Mutating a nanobody against a DUF5348 domain-containing protein

The target is a DUF5348 domain-containing protein from Paenibacillaceae.

Target sequence: MKSPKTTKATFILKYDNGIDRWGYPLDNEDWSKDYFHCGDVFLLKIGEQMLKCHIEMDNDWYIISGNQRFRLHPREHYEIIIL

Starting nanobody, numbered sequentially along the chain: QVQLQESGGGLVQAGGSLRLSCAASGSTSSILIMGWYRQAPGKEREFVAGINVYGNTNYADSVKGRFTISRDNDTVYLQMNSLKPEDTAVYYCAAYAESEVRGGIVKLYWGQGTQVTVSS

Predicted complex (target, then binder):
């Protein structure tokens, strides 16, 4: 059985309805002090691969990587690595 | 492709210090983050410390205040102070590097590991 992974190197990107921003919890109950702003860059984990992307807002929140654009769904959680 | 080579491991008494080095070679301009992980026998590999291209650092709670990560060009260092027997592990250098393929795919590369043993 392979040891699965690093602890604390990845975070869970979540939507905060109260302020209409995306961020990640530092602890069970605390959020990062710096919510993401348009243009912020992070790595998104998709399966065994990671994708360099940046977050933007145009009616909806989405991420951009290269020529591709993906909507972030407010109820979904995403595994990320902070740059 | 990125190759990583660690050095600086060894045997040290509790309370002592060691400095690990990790030299990156190959396509090093594509590296976004370098860091250290460790794995003790029978346990999961765990994150220790990381440093990104902007110099921002991140540490596991278990080492914060005792370990310091730094970078000089393509070499990353881990200064380990106030070592405890619980720090005994194989320490692996890791690098997250952007592939040459368009679309921003990032790959994770590992070194071979260096043994750190802290005796009581």
């Amino acid at each position: 059985m392979k040891s699965p992974k690093t602890t604390k190197a990845t975070f869970i990107l979540k939507y905060d309805n109260g302020i209409d921003r995306w961020g990640y919890p530092l602890d069970n109950e605390d959020w990062s002090k710096d919510y993401f702003h348009c243009g912020d860059v992070f790595l998104l984990k998709i399966g065994e691969q990671m994708l360099k992307c940046h977050i933007e807002m145009d009616n909806d929140w989405y991420i951009i990587s290269g020529n591709q654009r993906f909507r972030l769904h407010p109820r979904e959680h995403y595994e990320i690595i902070i740059l | 492709q990125v190759q990583l080579q660690e050095s600086g491991g060894g045997l040290v008494q509790a309370g002592g210090s060691l400095r690990l080095s990790c030299a990156a070679s190959g396509s090093t301009s594509s590296i976004l983050i370098m860091g250290w992980y460790r794995q003790a026998p029978g346990k999961e590999r765990e994150f220790v410390a990381g440093i990104n291209v902007y110099g921002n650092t991140n540490y596991a709670d278990s080492v914060k205040g005792r370990f310091t990560i730094s970078r000089d060009n393509d070499t990353v260092y881990l200064q380990m102070n106030s070592l405890k027997p619980e720090d005994t592990a194989v320490y692996y250098c890791a690098a997250y590097a952007e592939s040459e393929v368009r679309g921003g795919i990032v790959k994770l590369y590992w070194g071979q590991g260096t043994q750190v043993t802290v005796s009581s």

All structures and effects on binding here are computed predictions, not measurements.

1. The first mutant is Val106Trp, in CDR3. The valine packs against target Leu43, Met50 and Lys52 and makes a backbone hydrogen bond with Met50. The change is predicted to render the binder less sticky. No reliable pose emerges, perhaps because an indole is too bulky to fit where the backbones pair.

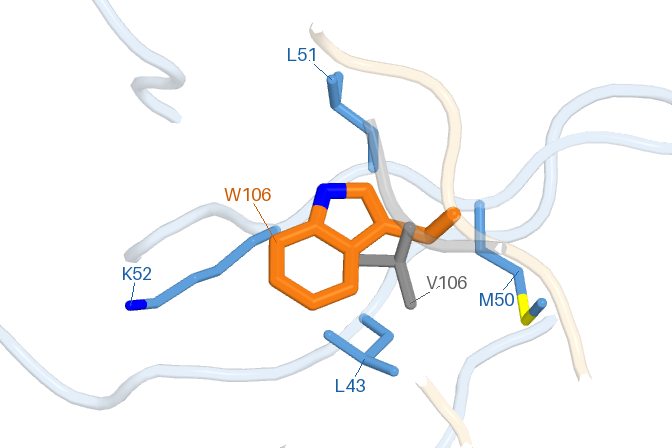
Val106Trp overlaid on the earlier pose near target Leu43, Met50, Leu51 and Lys52, with the old side chain gray, the new one orange and the target blue. Dashes in these pictures mark polar contacts in a single prediction; the text counts only contacts that most of the models share.

2. Glu98Tyr replaces the CDR3 glutamate that forms a salt bridge with target Lys52. The modelled complex is weaker. The binder cannot be placed with confidence, and losing the charge that complements the lysine is the likely cause.

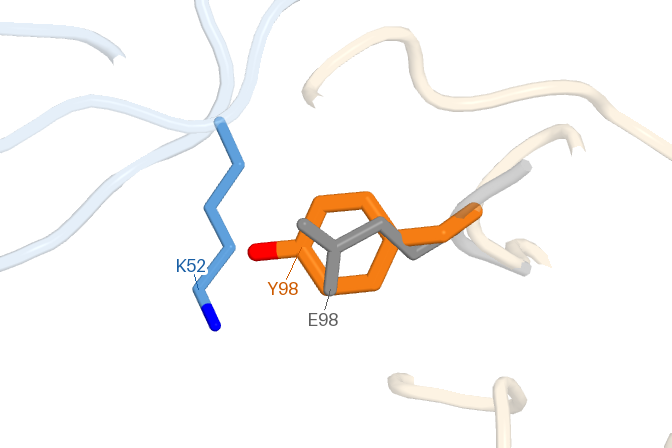
Glu98Tyr overlaid on the earlier pose, with target Lys52.

3. Tyr96Thr and Gly103Val come together in CDR3. Tyr96 lies against target Leu43, Met50 and Ile81, while Gly103 has no steady partner. The pair is expected to bind worse, and its pose is uncertain. Threonine probably covers less of that hydrophobic patch, though the valine may share the blame.

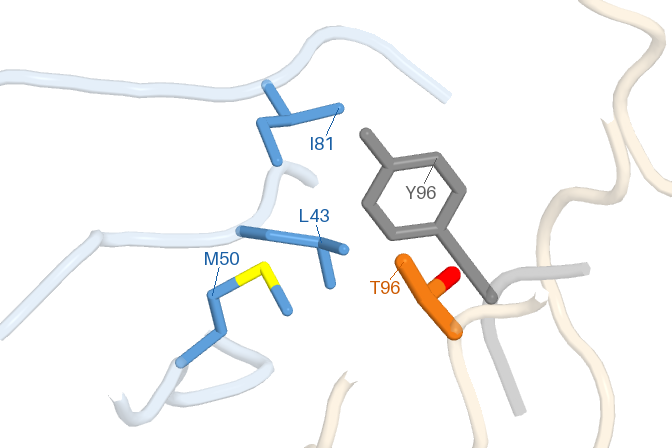
Tyr96Thr with target Leu43, Met50 and Ile81.

4. Next are Asn58Thr in CDR2, where the asparagine grazes target Phe11, and Gly103Pro at the unengaged CDR3 position. Together they make the binder stickier in the model, and this becomes the current lead. Neither site gains a contact, but binder Leu32 now rests on target Leu83. Proline may steady the loop, although the two effects cannot be separated.

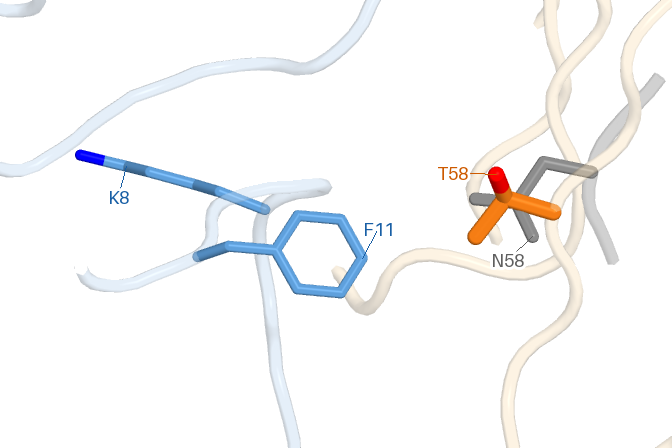
Asn58Thr with target Lys8 and Phe11.

5. Leu32Phe alters the CDR1 leucine that rests on target Leu83. The predicted complex is far weaker than the current lead's. No convincing pose remains, suggesting that this spot cannot accommodate a rigid aromatic ring.

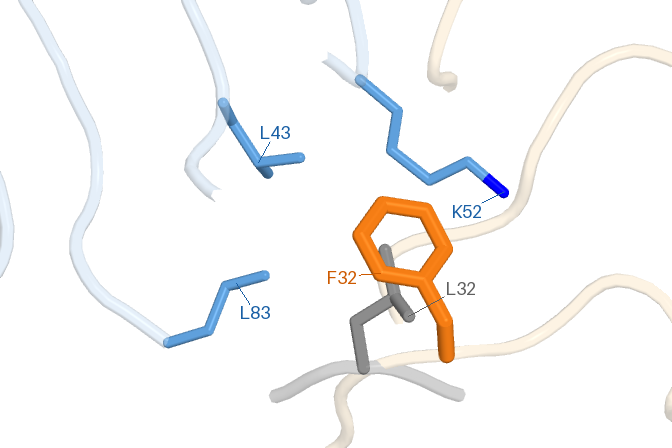
Leu32Phe with target Leu43, Lys52 and Leu83.

6. Asn52Ser is paired with Arg102Asp. In CDR2, Asn52 packs on target Leu83 and hydrogen-bonds to its backbone; in CDR3, Arg102 has no lasting contact. This mutant is expected to bind far better and becomes the current lead. Ser52 keeps the packing without the hydrogen bond, and Asp102 stays free. Binder Tyr54 meets Leu83 as Leu32 leaves it, while Thr58 reaches target Lys8 and Val106 reaches target Leu51. The smaller serine may let CDR2 settle closer, or the charge reversal may suit a site bearing several lysines.

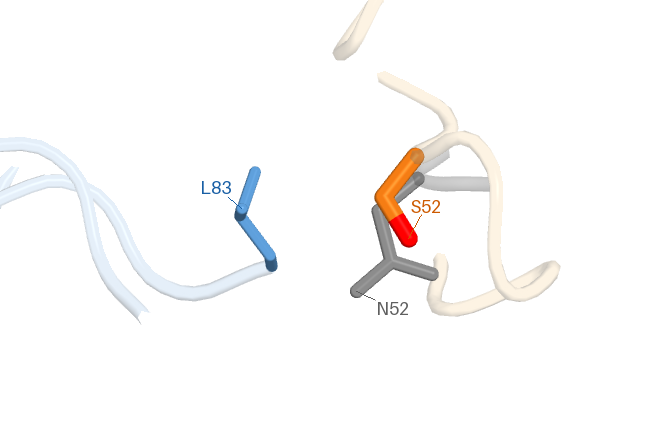
Asn52Ser with target Leu83.

7. Ser52Asn restores the asparagine beside target Leu83, and Ser99Arg changes a CDR3 residue with no steady contact. The binder is predicted to be much less sticky. The hydrogen bond returns and binder Glu98 packs on target Lys52, but binder Leu32, Ile33 and Tyr54 lose target Lys52, Ile81 and Leu83, respectively. That hydrogen bond is evidently no guarantee of a good fit. Both extra bulk at 52 and added positive charge remain suspects.

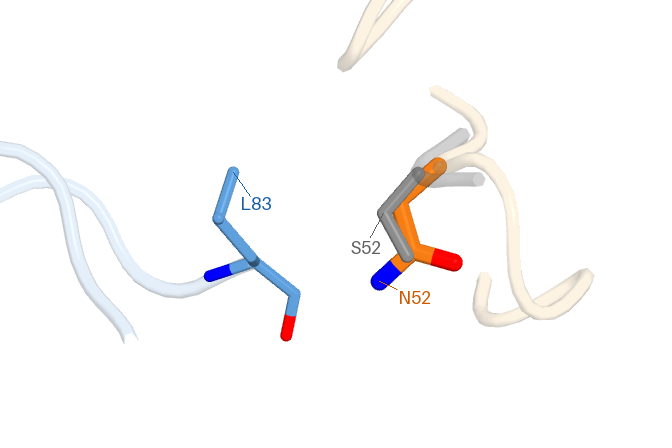
Ser52Asn with target Leu83.

8. Gly104Tyr and Ile105Gly alter neighbors in CDR3. Gly104 pairs its backbone with target Lys52, and Ile105 brushes target Gln49, Met50 and Leu51. The computed complex is far weaker. Tyr104 keeps the backbone bond and adds packing on target Ser65 and Gly66, but Gly105 no longer reaches Gln49, and binder Thr58 leaves target Lys8. Moving the glycine along may disturb the loop's preferred shape.

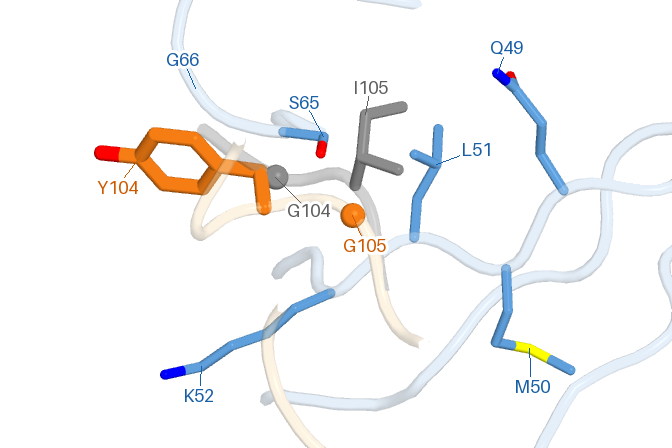
Gly104Tyr and Ile105Gly with target Gln49, Met50, Leu51, Lys52, Ser65 and Gly66.

9. Tyr54Gly and Tyr96Ser remove the rings lying on target Leu83 and on the Leu43, Met50 and Ile81 patch. Binding is predicted to be worse. Both replacements only skim the target, and the pose shifts: binder Phe47 leaves target Lys8 and Ala9, and Ile33 leaves Ile81. New contacts from binder Leu32 to Leu83 and Thr58 to Ala9 apparently cannot replace the lost hydrophobic cover.

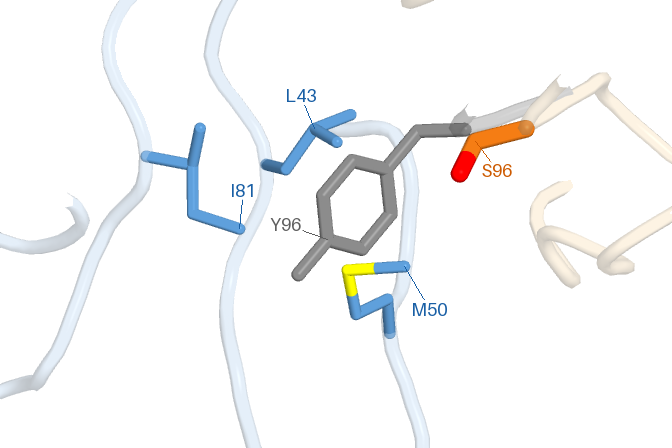
Tyr96Ser with target Leu43, Met50 and Ile81.

10. Ile33Pro changes the CDR1 residue that packs against target Ile81 and Leu83. The modelled binder is much less sticky. Proline keeps both contacts, yet binder Leu32 loses target Lys52 and Val106 loses target Leu51. Its constrained backbone and missing amide hydrogen may distort the surrounding structure.

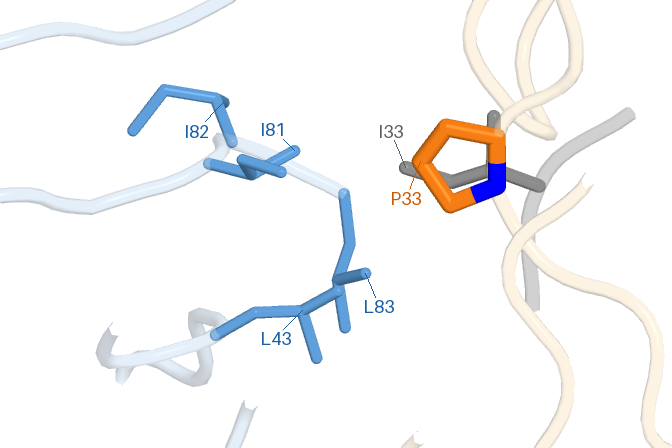
Ile33Pro with target Leu43, Ile81, Ile82 and Leu83.

11. Ile33Tyr puts an aromatic ring at the same site, facing target Ile81 and Leu83. The predicted complex is tighter, making this the current lead. Tyrosine keeps both partners, binder Thr58 moves from target Lys8 to Phe11, and framework Asp61 gains hydrogen bonds to the backbone of target Thr6. The broader side chain may cover the aliphatic surface better and subtly reseat the binder.

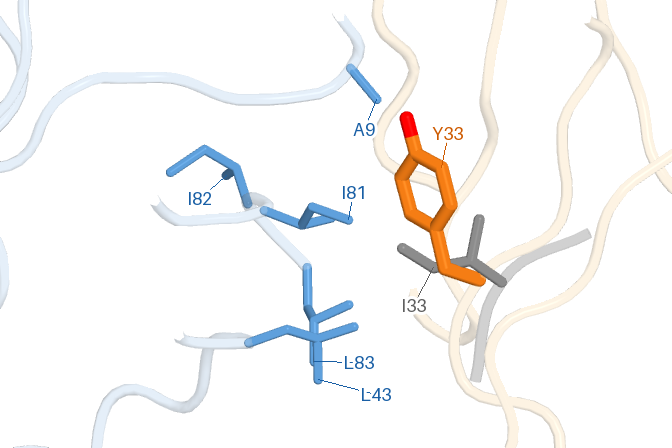
Ile33Tyr with target Ala9, Leu43, Ile81, Ile82 and Leu83.

12. Tyr54Ile and Tyr59Phe change CDR2 residues that pack on target Leu83 and graze target Thr6, respectively. Expected binding is about the same, so the current lead stays. Ile54 still packs on Leu83, while Phe59 has no steady contact. Neither hydroxyl seems important.

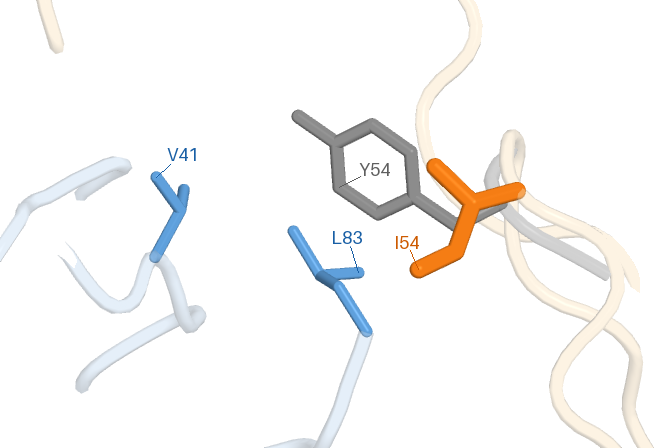
Tyr54Ile with target Val41 and Leu83.

13. Tyr54Val accompanies Tyr96Ser, changing the residues over target Leu83 and the patch around Met50. The binder is predicted to be less sticky. Val54 barely reaches Leu83, Ser96 only brushes target Leu43, and binder Asp61 loses its bonds to target Thr6. Shortening both side chains probably leaves too little packing, though their shares are unknown.

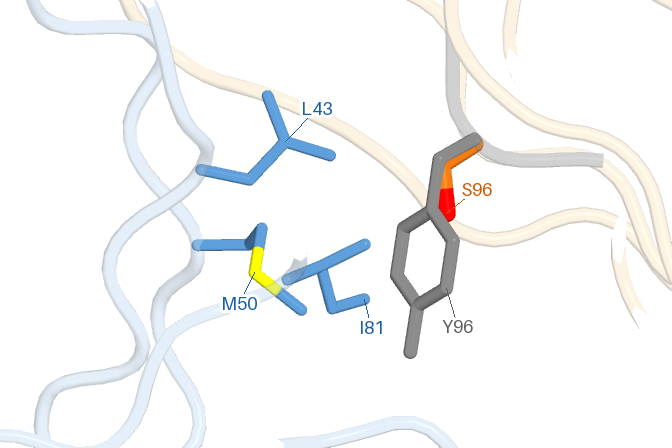
Tyr96Ser with target Leu43, Met50 and Ile81.

14. Tyr54Met changes only the CDR2 ring lying on target Leu83. The modelled complex is essentially no different. Methionine maintains the packing, as isoleucine does, so this contact seems not to need an aromatic residue.

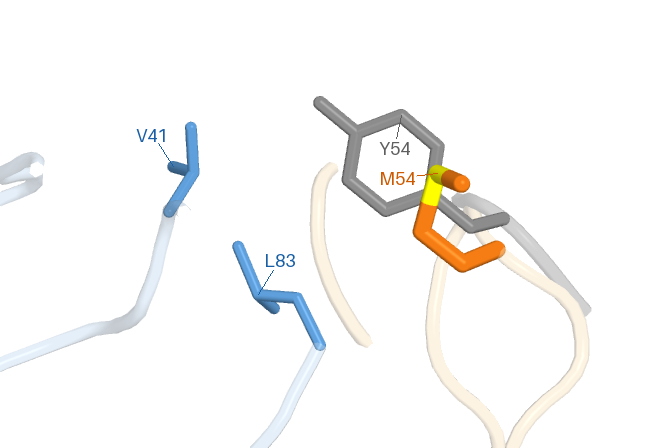
Tyr54Met with target Val41 and Leu83.

15. Ser52Tyr enlarges the CDR2 serine that sits against target Leu83. This mutant is expected to bind far worse. Tyr52 reaches target Ile81 and Leu83, and binder Val53 joins in on Leu83, but the pose shifts. Binder Tyr33 loses both those partners and Phe47 loses target Ala9. The new ring appears to compete with Tyr33 for one surface.

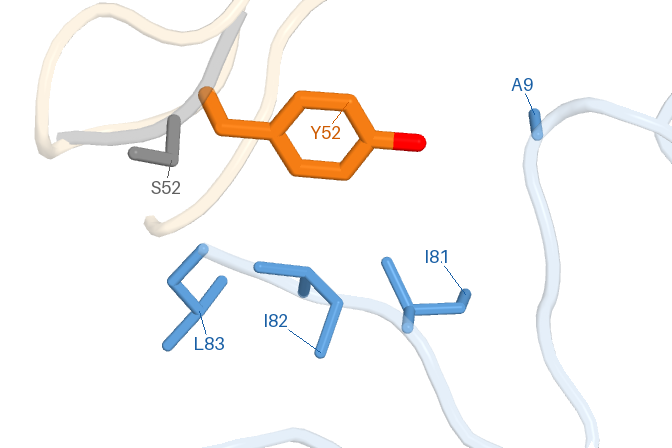
Ser52Tyr with target Ala9, Ile81, Ile82 and Leu83.

16. Val101Ala trims a CDR3 residue with no steady target contact. The binder is predicted to be about as sticky as before. Alanine is equally unengaged, consistent with a position outside the interface.

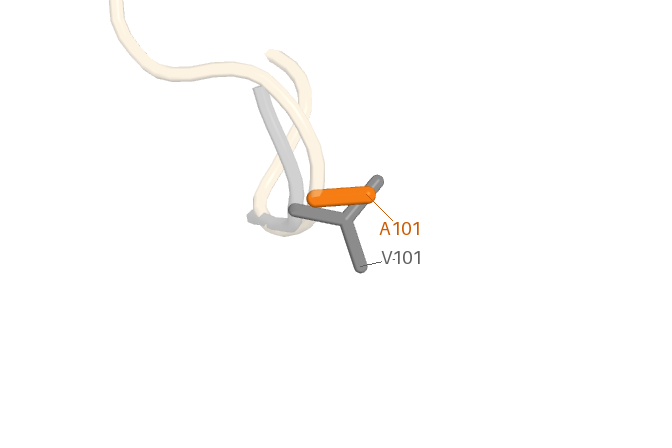
Val101Ala, with no target residue near enough to draw.

17. Pro103Leu replaces a CDR3 proline that, in the current lead, grazes target Gly66. The computed complex is much the same. Leucine packs on Gly66 without evident benefit, and proline's rigidity appears dispensable in this background.

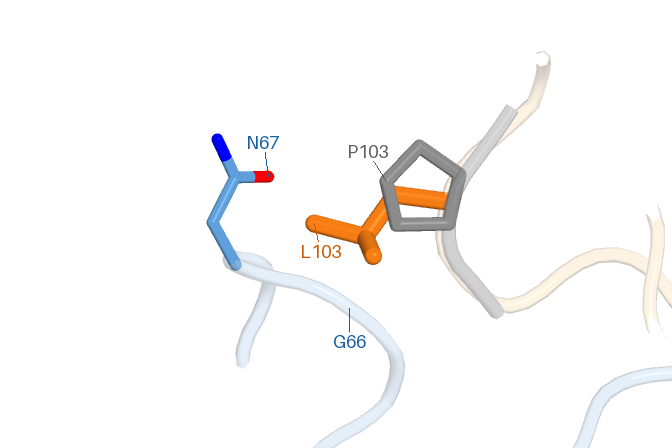
Pro103Leu with target Gly66 and Asn67.

18. Ser52Gly and Tyr96Asn change the serine on target Leu83 and the tyrosine on target Leu43, Met50 and Ile81. Expected binding is about equal to the current lead's, which is retained. Gly52 skims target Ile82 and Leu83, and Asn96 keeps only Leu43. However, binder Leu32 gains Leu43, Val53 packs on Leu83, and Tyr54 makes a backbone hydrogen bond with Leu83. A closer approach by CDR2 may offset the missing ring.

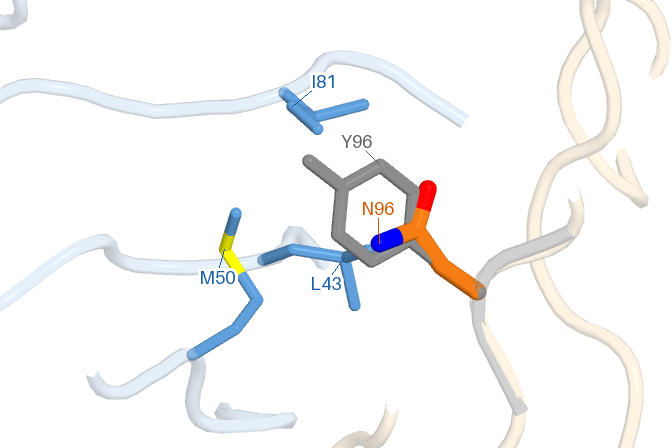
Tyr96Asn with target Leu43, Met50 and Ile81.

19. Tyr59Ala removes the CDR2 ring that lightly touches target Thr6. The modelled binder is no more or less sticky, and the current lead stands. Alanine makes no steady contact, so the original touch probably contributes little.

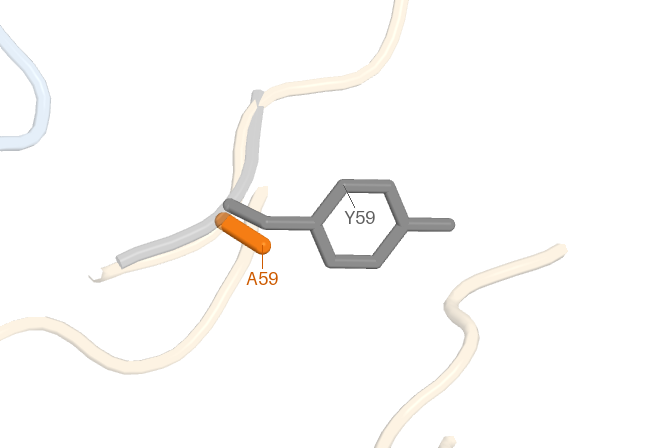
Tyr59Ala, with no target residue near enough to draw.

The best design is mutant 11, which carries Ile33Tyr, Asn52Ser, Asn58Thr, Arg102Asp and Gly103Pro. It has a confidently modelled interface and is predicted to bind far better than the starting nanobody.

Final sequence: QVQLQESGGGLVQAGGSLRLSCAASGSTSSILYMGWYRQAPGKEREFVAGISVYGNTTYADSVKGRFTISRDNDTVYLQMNSLKPEDTAVYYCAAYAESEVDPGIVKLYWGQGTQVTVSS

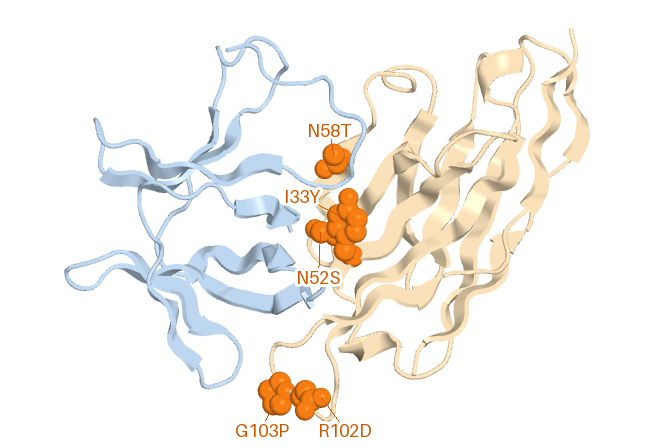
The final complex, with the target pale blue, the binder pale orange and side chains that differ from the start as orange spheres.

The predictions favor a binder that pairs its CDR3 backbone, through Gly104 and Val106, with target Lys52 and Met50. They prefer compact valine to tryptophan at binder position 106, and a glutamate at 98 to meet the lysine. Tyr96 covers target Leu43, Met50 and Ile81; smaller residues there, always tested with another change, hold level only in the asparagine mutant carrying Gly52.

Around target Ile81 and the terminal Leu83, the models favor tyrosine at binder position 33, a small residue at 52, and tyrosine, isoleucine or methionine at 54, with Asn56 bonding to the Leu83 backbone. Binder Phe47, Thr58 and Asp61 hold the target's N-terminal stretch, from Lys5 to Phe11. Positions 59, 101 and 103 tolerate the changes tested against the final lead.

The predictions argue against aromatic bulk at binder positions 32, 52 and 106, proline at 33, losing the acid at 98, changing Gly104 and Ile105 to tyrosine and glycine, and shrinking 54 and 96 together.